Biochemist: The target is a heavy-metal-associated domain-containing protein from Gemmatimonadota.

Target sequence: MDTVTLHIEGMSCGHCVNAVNKALNGVEGAKVVSVQIGRAVVETAPDGPSVDRLVAAVDEAGYDATPTTA

Starting nanobody, numbered sequentially along the chain: QVQLVESGGGVVQPGRSLRLSCAASGSISSILIMGWYRQAPGKQRELVASILSDSGSTNYADSVKGRFTISRDNSKNTMYLQMNSLKPEDTAVYYCYALAVERDEYGIPPYEKYWGQGTQVTVSS

Co-folded model of the target and the binder:
Amino acid sequence: MDTVTLHIEGMSCGHCVNAVNKALNGVEGAKVVSVQIGRAVVETAPDGPSVDRLVAAVDEAGYDATPTTA
Amino acid sequence: QVQLVESGGGVVQPGRSLRLSCAASGSISSILIMGWYRQAPGKQRELVASILSDSGSTNYADSVKGRFTISRDNSKNTMYLQMNSLKPEDTAVYYCYALAVERDEYGIPPYEKYWGQGTQVTVSS
């Protein structure tokens, strides 16, 4: 399992957190560990989704994600 | 780099259909997501529909669910928006959109947004 941390711009409320959580859980092979305003942590299987795929899912939900080392 | 060219807009009566096309060229393998946005006079640009390049998974704005269908023809690198049961409130300029990853920089991967020139859709009697 790999862990990906995303910085997310445009989140301001609990509805935003739920939308990002739903979008990331919709990606096969990803398990959302946490979502909070400005930040999401996702575990991925070794043969699971790329970081780019996770960024695309958040973009589809209307927010801008950037992978980080934290 | 990615270039997007829209076509298919026009003037139609309420209840009729239109199909928009967006041809992509350039670094098309770098595209992660494509979609359609629209902007009506005096309003902000809003997402209409999107489609993921790797899975083909789609997303729609609530206002268009059940009426609009986004699809992709990989052999032609062309995305389509089938717009059925058109209403006057669908009147807007429709923009093709792509999110791509440019791999030439290191550290945080540079994600780039690309926009077409826009095509007018007018739904009026």
């Amino acid at each position: 399992m790999d862990t990906v941390t995303l910085h997310i711009e445009g989140m301001s409320c609990g509805h935003c957190v739920n939308a990002v959580n739903k979008a990331l859980n919709g990606v096969e092979g990803a398990k959302v560990v946490s979502v909070q305003i400005g930040r999401a942590v996702v575990e991925t299987a070794p043969d699971g989704p790329s970081v780019d795929r996770l960024v695309a899912a958040v973009d589809e939900a209307g927010y801008d994600a950037t992978p980080t080392t934290a | 780099q990615v270039q997007l060219v829209e076509s298919g807009g026009g003037v139609v009566q309420p209840g009729r259909s239109l199909r928009l096309s967006c041809a992509a060229s350039g670094s098309i393998s770098s595209i992660l997501i494509m979609g359609w946005y629209r902007q009506a006079p005096g309003k902000q640009r809003e997402l209409v529909a999107s489609i993921l390049s790797d899975s083909g998974s789609t997303n729609y704005a609530d206002s268009v669910k059940g009426r609009f269908t986004i699809s992709r023809d990989n052999s032609k690198n062309t995305m389509y928006l089938q717009m059925n049961s058109l209403k006057p409130e669908d009147t807007a300029v429709y923009y093709c959109y792509a999110l791509a990853v440019e791999r030439d920089e290191y550290g945080i991967p540079p994600y780039e947004k690309y926009w077409g020139q826009g095509t007018q859709v007018t739904v009026s009697s």

Structural biologist: Every structure and every effect on binding here is a computer prediction rather than a measurement.

Biochemist: The first candidate carries L32K. What does that replacement do?

Structural biologist: Leu32, in the binder's CDR1, rests against Asp52 in a target helix. The candidate underperforms in silico, with no reliable binding pose. Lysine beside aspartate looks attractive on paper, but a flexible, charged chain may be a poor substitute for leucine's compact packing surface.

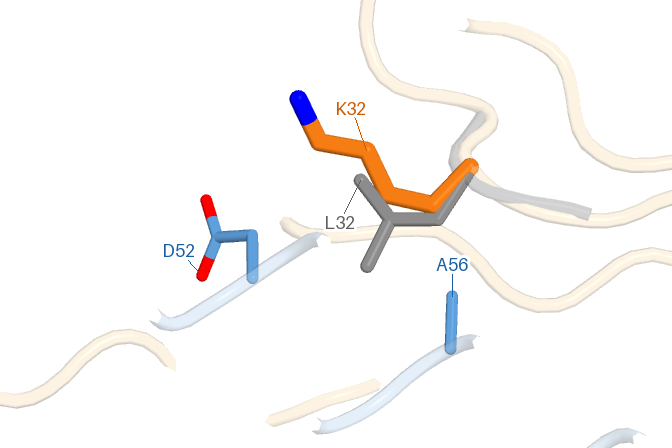
L32K overlaid on the parent's pose near target Asp52 and Ala56, with the old side chain gray, the new one orange and target residues blue. These views use one predicted model apiece and draw its polar contacts as dashes; a bond that most other predictions lack is treated as absent in the text.

Biochemist: What about S55G+R103T?

Structural biologist: The binder's Ser55, in CDR2, has no consistent contact, while Arg103 in CDR3 forms a salt bridge with target Asp52. This pair underperforms in silico, and its placement is uncertain. Threonine cannot supply the charge for that bridge, a plausible cost, though glycine could also loosen CDR2.

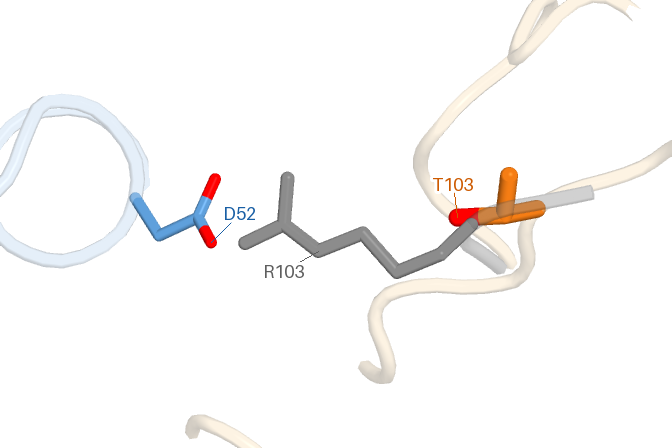
R103T overlaid on the parent's pose, with target Asp52.

Biochemist: And S55W+Y111M?

Structural biologist: Alongside Ser55, this changes CDR3's Tyr111, which hydrogen-bonds to target Asp52 and lies against Val55 and Pro67. In silico it underperforms the parent, yielding no trustworthy pose. Methionine has neither the hydroxyl nor the flat ring, but the bulky tryptophan may share the blame.

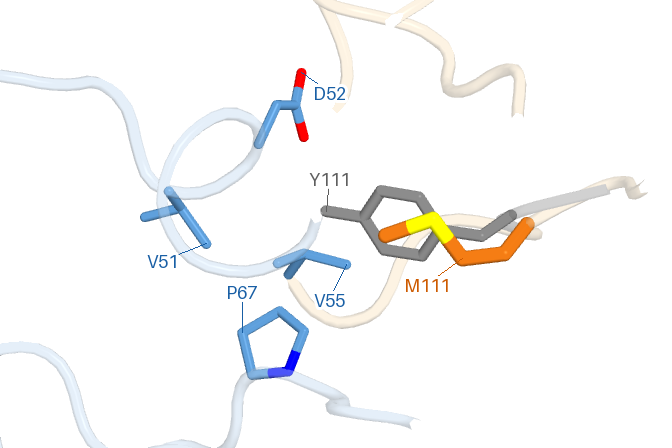
Y111M overlaid on the parent's pose, with target Val51, Asp52, Val55 and Pro67.

Biochemist: L52F+Y111F keeps a ring at position 111. How does it fare?

Structural biologist: The binder's Leu52, in CDR2, leans on target Arg53, and Tyr111 makes the contacts just described. The candidate underperforms in silico and does not dock convincingly. Losing the hydrogen bond to target Asp52 could explain that, as could crowding from the ring at position 52.

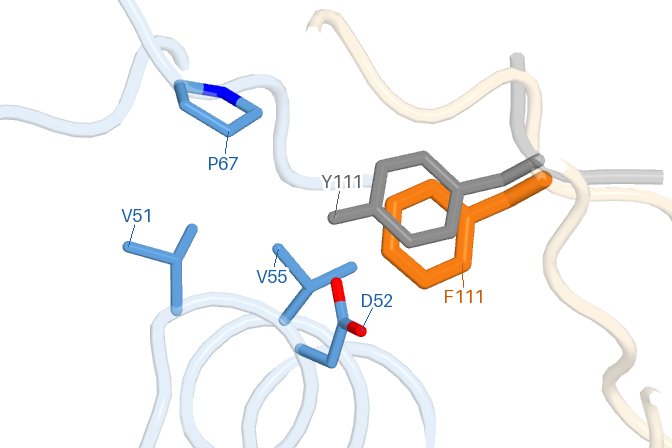
Y111F with target Val51, Asp52, Val55 and Pro67.

Biochemist: What happens with L52Q alone?

Structural biologist: It replaces the same leucine beside target Arg53, and it performs about level with the parent in silico. Glutamine still lies against Arg53 and adds a hydrogen bond to it. Perhaps that bond only repays the cost of taking water away from the amide. The parent keeps its leucine.

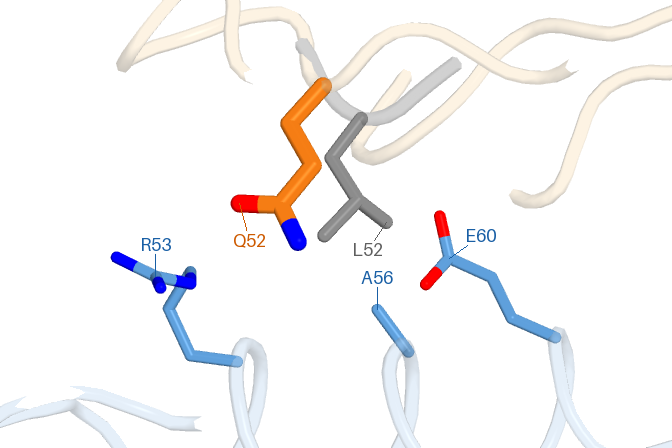
L52Q with target Arg53, Ala56 and Glu60.

Biochemist: How about D54N?

Structural biologist: Asp54, in the binder's CDR2, makes no lasting contact with the target. The replacement underperforms in silico, leaving the pose unresolved. Contacts don't explain this, though aspartate might support the loop's shape or feel a longer-range attraction to target Arg53.

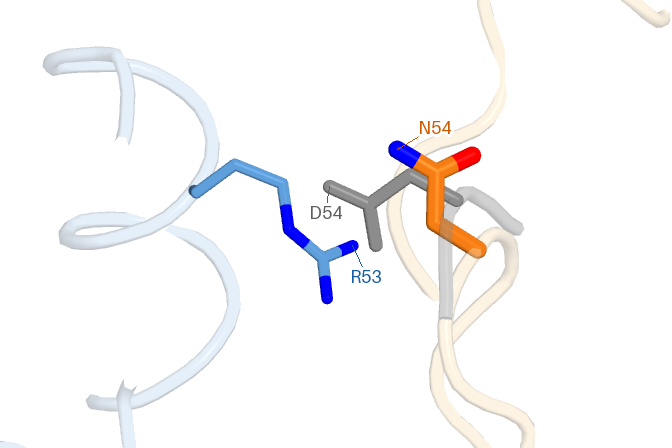
D54N with target Arg53.

Biochemist: What does L32A give?

Structural biologist: It trims the leucine that sits against target Asp52. The resulting candidate underperforms in silico, with no dependable pose. A methyl group probably cannot fill the space that leucine occupies.

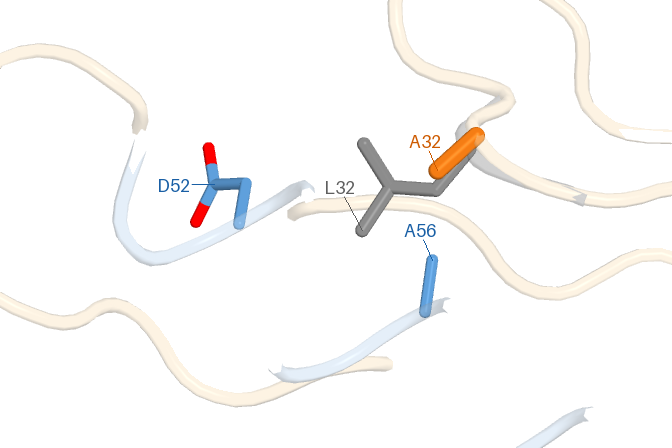
L32A overlaid on the parent's pose, with target Asp52 and Ala56.

Biochemist: And I33R, next door?

Structural biologist: Ile33, in CDR1, presses against target Glu60. This candidate outperforms the parent in silico by a wide margin. Arg33 lies against both Asp59 and Glu60 of the target helix and forms a salt bridge with Asp59. The binder's Ser50 also gains packing against Glu60, and its Leu99 against Ala56.

Arginine likely suits this acidic patch because its long stem preserves packing while its positive tip pairs with a carboxylate, which isoleucine cannot do. The I33R design becomes the parent.

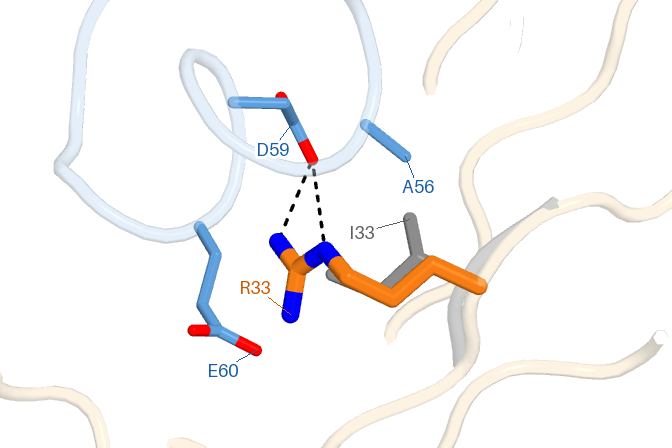
I33R with target Ala56, Asp59 and Glu60.

Biochemist: On that parent, what does D54E do?

Structural biologist: Here the binder's Asp54 just grazes target Arg53. Glutamate underperforms badly in silico, and no credible pose emerges. So light a contact hardly accounts for that. With asparagine also faring poorly, both the length and the charge of aspartate may matter.

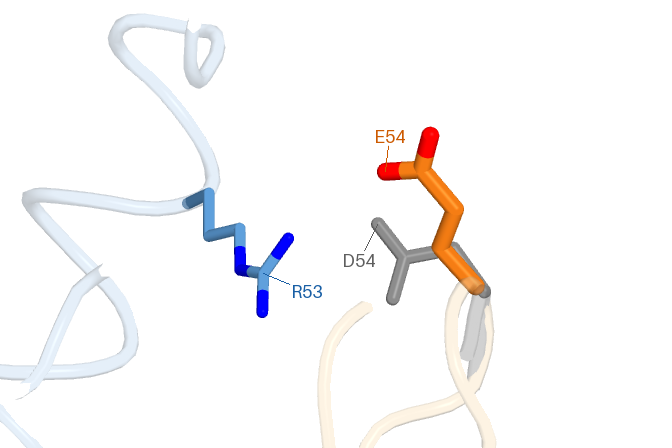
D54E overlaid on the parent's pose, with target Arg53.

Biochemist: What about L52I?

Structural biologist: In this parent, Leu52 only brushes target Arg53 and Ala56. The candidate strongly underperforms in silico and cannot be placed with confidence. Isoleucine branches closer to the backbone, which might disturb CDR2 in this sequence, but the contacts offer no clear explanation.

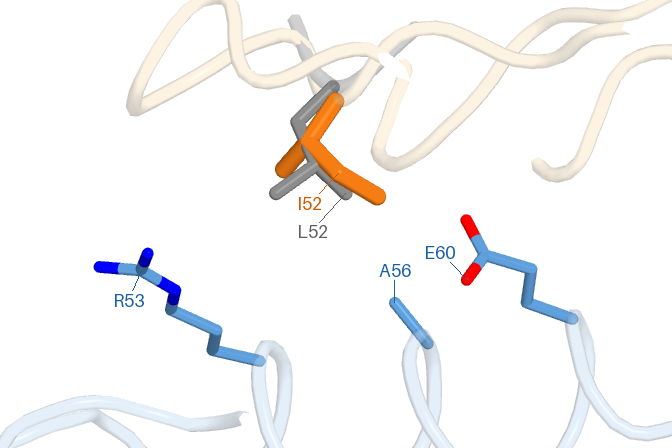
L52I overlaid on the parent's pose, with target Arg53, Ala56 and Glu60.

Biochemist: How does L99F compare?

Structural biologist: Leu99, in CDR3, nestles against Ala56 and Asp59 on the target helix. In silico, phenylalanine underperforms by a long way, without a reliable pose. Alanine's small side chain lets a partner come close to the helix, and a rigid ring may not fit there as leucine does.

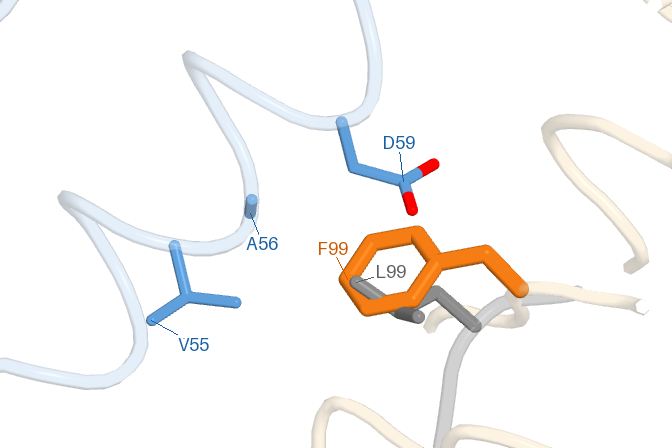
L99F with target Val55, Ala56 and Asp59.

Biochemist: And L32Y?

Structural biologist: Leu32 still contacts target Asp52 in the parent. Tyrosine markedly underperforms in silico, and the docking is uncertain. With charged, smaller and aromatic replacements all falling short, I infer that this spot prefers leucine's size and nonpolar shape.

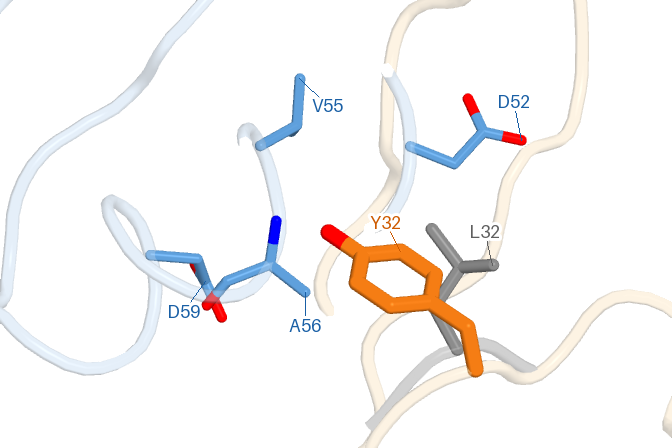
L32Y overlaid on the parent's pose, with target Asp52, Val55, Ala56 and Asp59.

Biochemist: What happens when two earlier replacements are combined, as L52I+D54E?

Structural biologist: Both original residues lightly touch target Arg53, and Leu52 also skims Ala56. The combination underperforms heavily in silico. The binder shifts, with Ile52 against Arg53 and Ala56, while Glu54 meets Arg53 and hydrogen-bonds to the target's Ser50.

Elsewhere, the binder's Asn59 loses its hydrogen bond to Glu60, Leu99 leaves Ala56, and Arg103 loses its salt bridge with Asp52. The local gains apparently cost more valuable contacts across the interface.

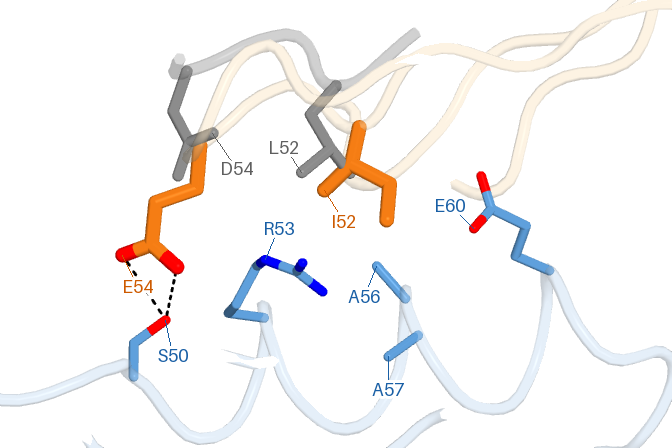
L52I+D54E with target Ser50, Arg53, Ala56, Ala57 and Glu60.

Biochemist: What does L99I do?

Structural biologist: It swaps the leucine against target Ala56 and Asp59 for its isomer. This candidate underperforms severely in silico, with no settled pose. Since isoleucine and phenylalanine are both hydrophobic, the position seems to depend on leucine's particular shape.

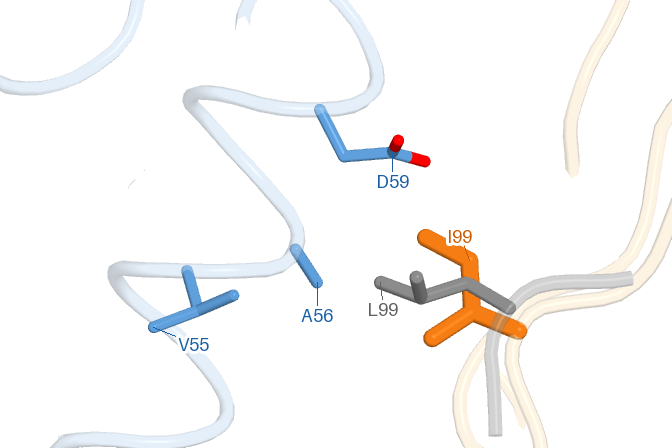
L99I overlaid on the parent's pose, with target Val55, Ala56 and Asp59.

Biochemist: How about P110Y?

Structural biologist: Pro110, in CDR3, has no persistent contact with the target. The candidate outperforms the parent in silico. Tyr110 makes no steady contact either, but its neighbor Tyr111 gains packing against Pro67 on the target's strand, a contact also seen in the starting design. Removing proline's backbone constraint may let the loop seat that ring better. P110Y is carried forward with I33R.

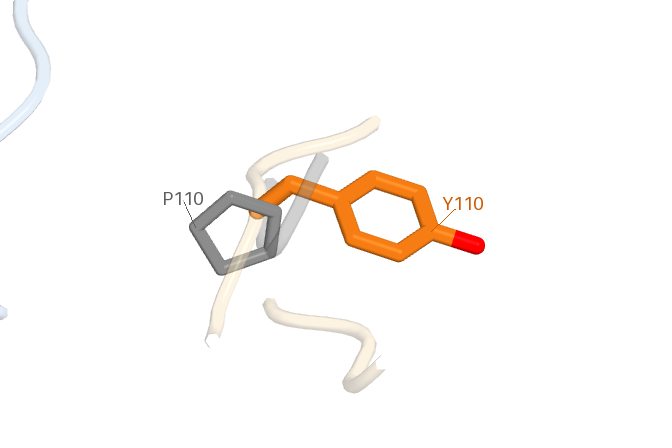
P110Y, with no target residue close enough to be drawn.

Biochemist: And D54E on this new parent?

Structural biologist: The binder's Asp54 now has no regular partner on the target. Once more, glutamate underperforms sharply in silico and gives no convincing pose. That points toward an indirect role for aspartate, perhaps in shaping CDR2, though the contacts cannot confirm it.

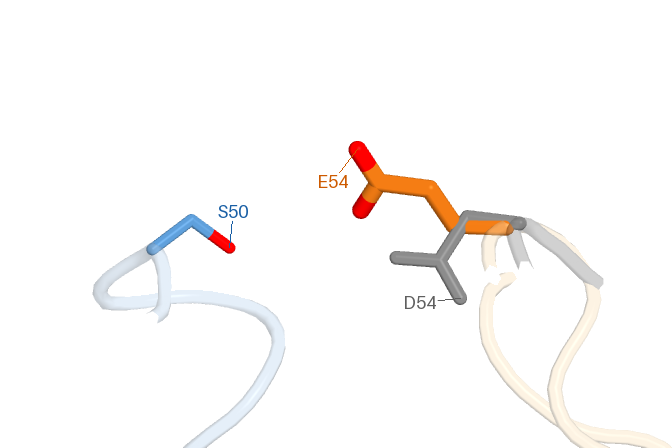
D54E overlaid on the parent's pose, with target Ser50.

Biochemist: What about L52I+E112Y?

Structural biologist: Leu52 rests on target Arg53, while Glu112 in CDR3 has no stable contact. Together, the replacements outperform the parent in silico, and both are kept. Ile52 maintains the packing against Arg53 and Tyr112 makes no steady contact, so the contacts don't explain the gain.

Removing a negative charge might help against this acidic surface. But neither replacement is isolated on this parent, so neither gets the credit. Given its poor showing earlier, L52I seems to depend on the surrounding sequence.

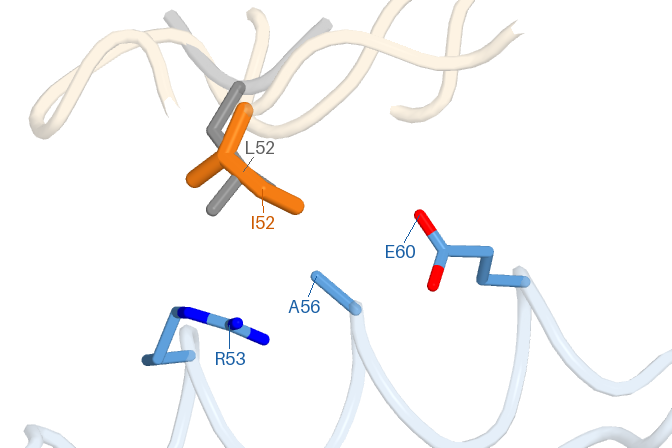
L52I with target Arg53, Ala56 and Glu60.

Biochemist: Which design comes out best overall?

Structural biologist: The one carrying I33R+L52I+P110Y+E112Y. It far outperforms the starting nanobody in silico, and its interface is predicted with confidence.

Its sequence is: QVQLVESGGGVVQPGRSLRLSCAASGSISSILRMGWYRQAPGKQRELVASIISDSGSTNYADSVKGRFTISRDNSKNTMYLQMNSLKPEDTAVYYCYALAVERDEYGIPYYYKYWGQGTQVTVSS

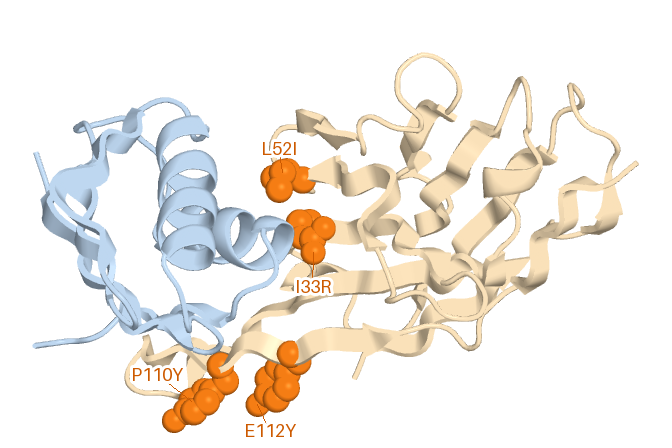
The whole final complex, with the target pale blue, the binder pale orange and side chains that differ from the start as orange spheres.

Biochemist: So what does this target want from a binder?

Structural biologist: The predictions favor positive charges and hydrogen-bond donors facing the acidic residues of its helix and adjoining strand. The binder's Arg33 pairs with target Asp59, Arg103 with Asp52, and Lys113 with Asp64. Its Tyr97 hydrogen-bonds to Asp59, and its Ser50 and Asn59 to Glu60. Of these, only Arg33 is tested by a single replacement, which brings the largest predicted gain.

They also favor closely fitted packing, with the binder's Leu32 against target Asp52 and Leu99 against Ala56 and Asp59. Tyr111 offers a hydroxyl to Asp52 and a ring to Val55, Thr66 and Pro67, with Pro109 also meeting Pro67. Binder position 52, facing Arg53, accepts leucine, glutamine or isoleucine, depending on the background. The best design has tyrosines at 110 and 112, where any benefit appears indirect.

The predictions argue against replacing Leu32, Leu99 or Asp54, even with close relatives at the latter two. Replacing Arg103 or Tyr111 also looks risky, although each is changed only alongside another residue. Finally, they disfavor new local contacts that come at the price of shifting the binder off its established salt bridges and hydrogen bonds.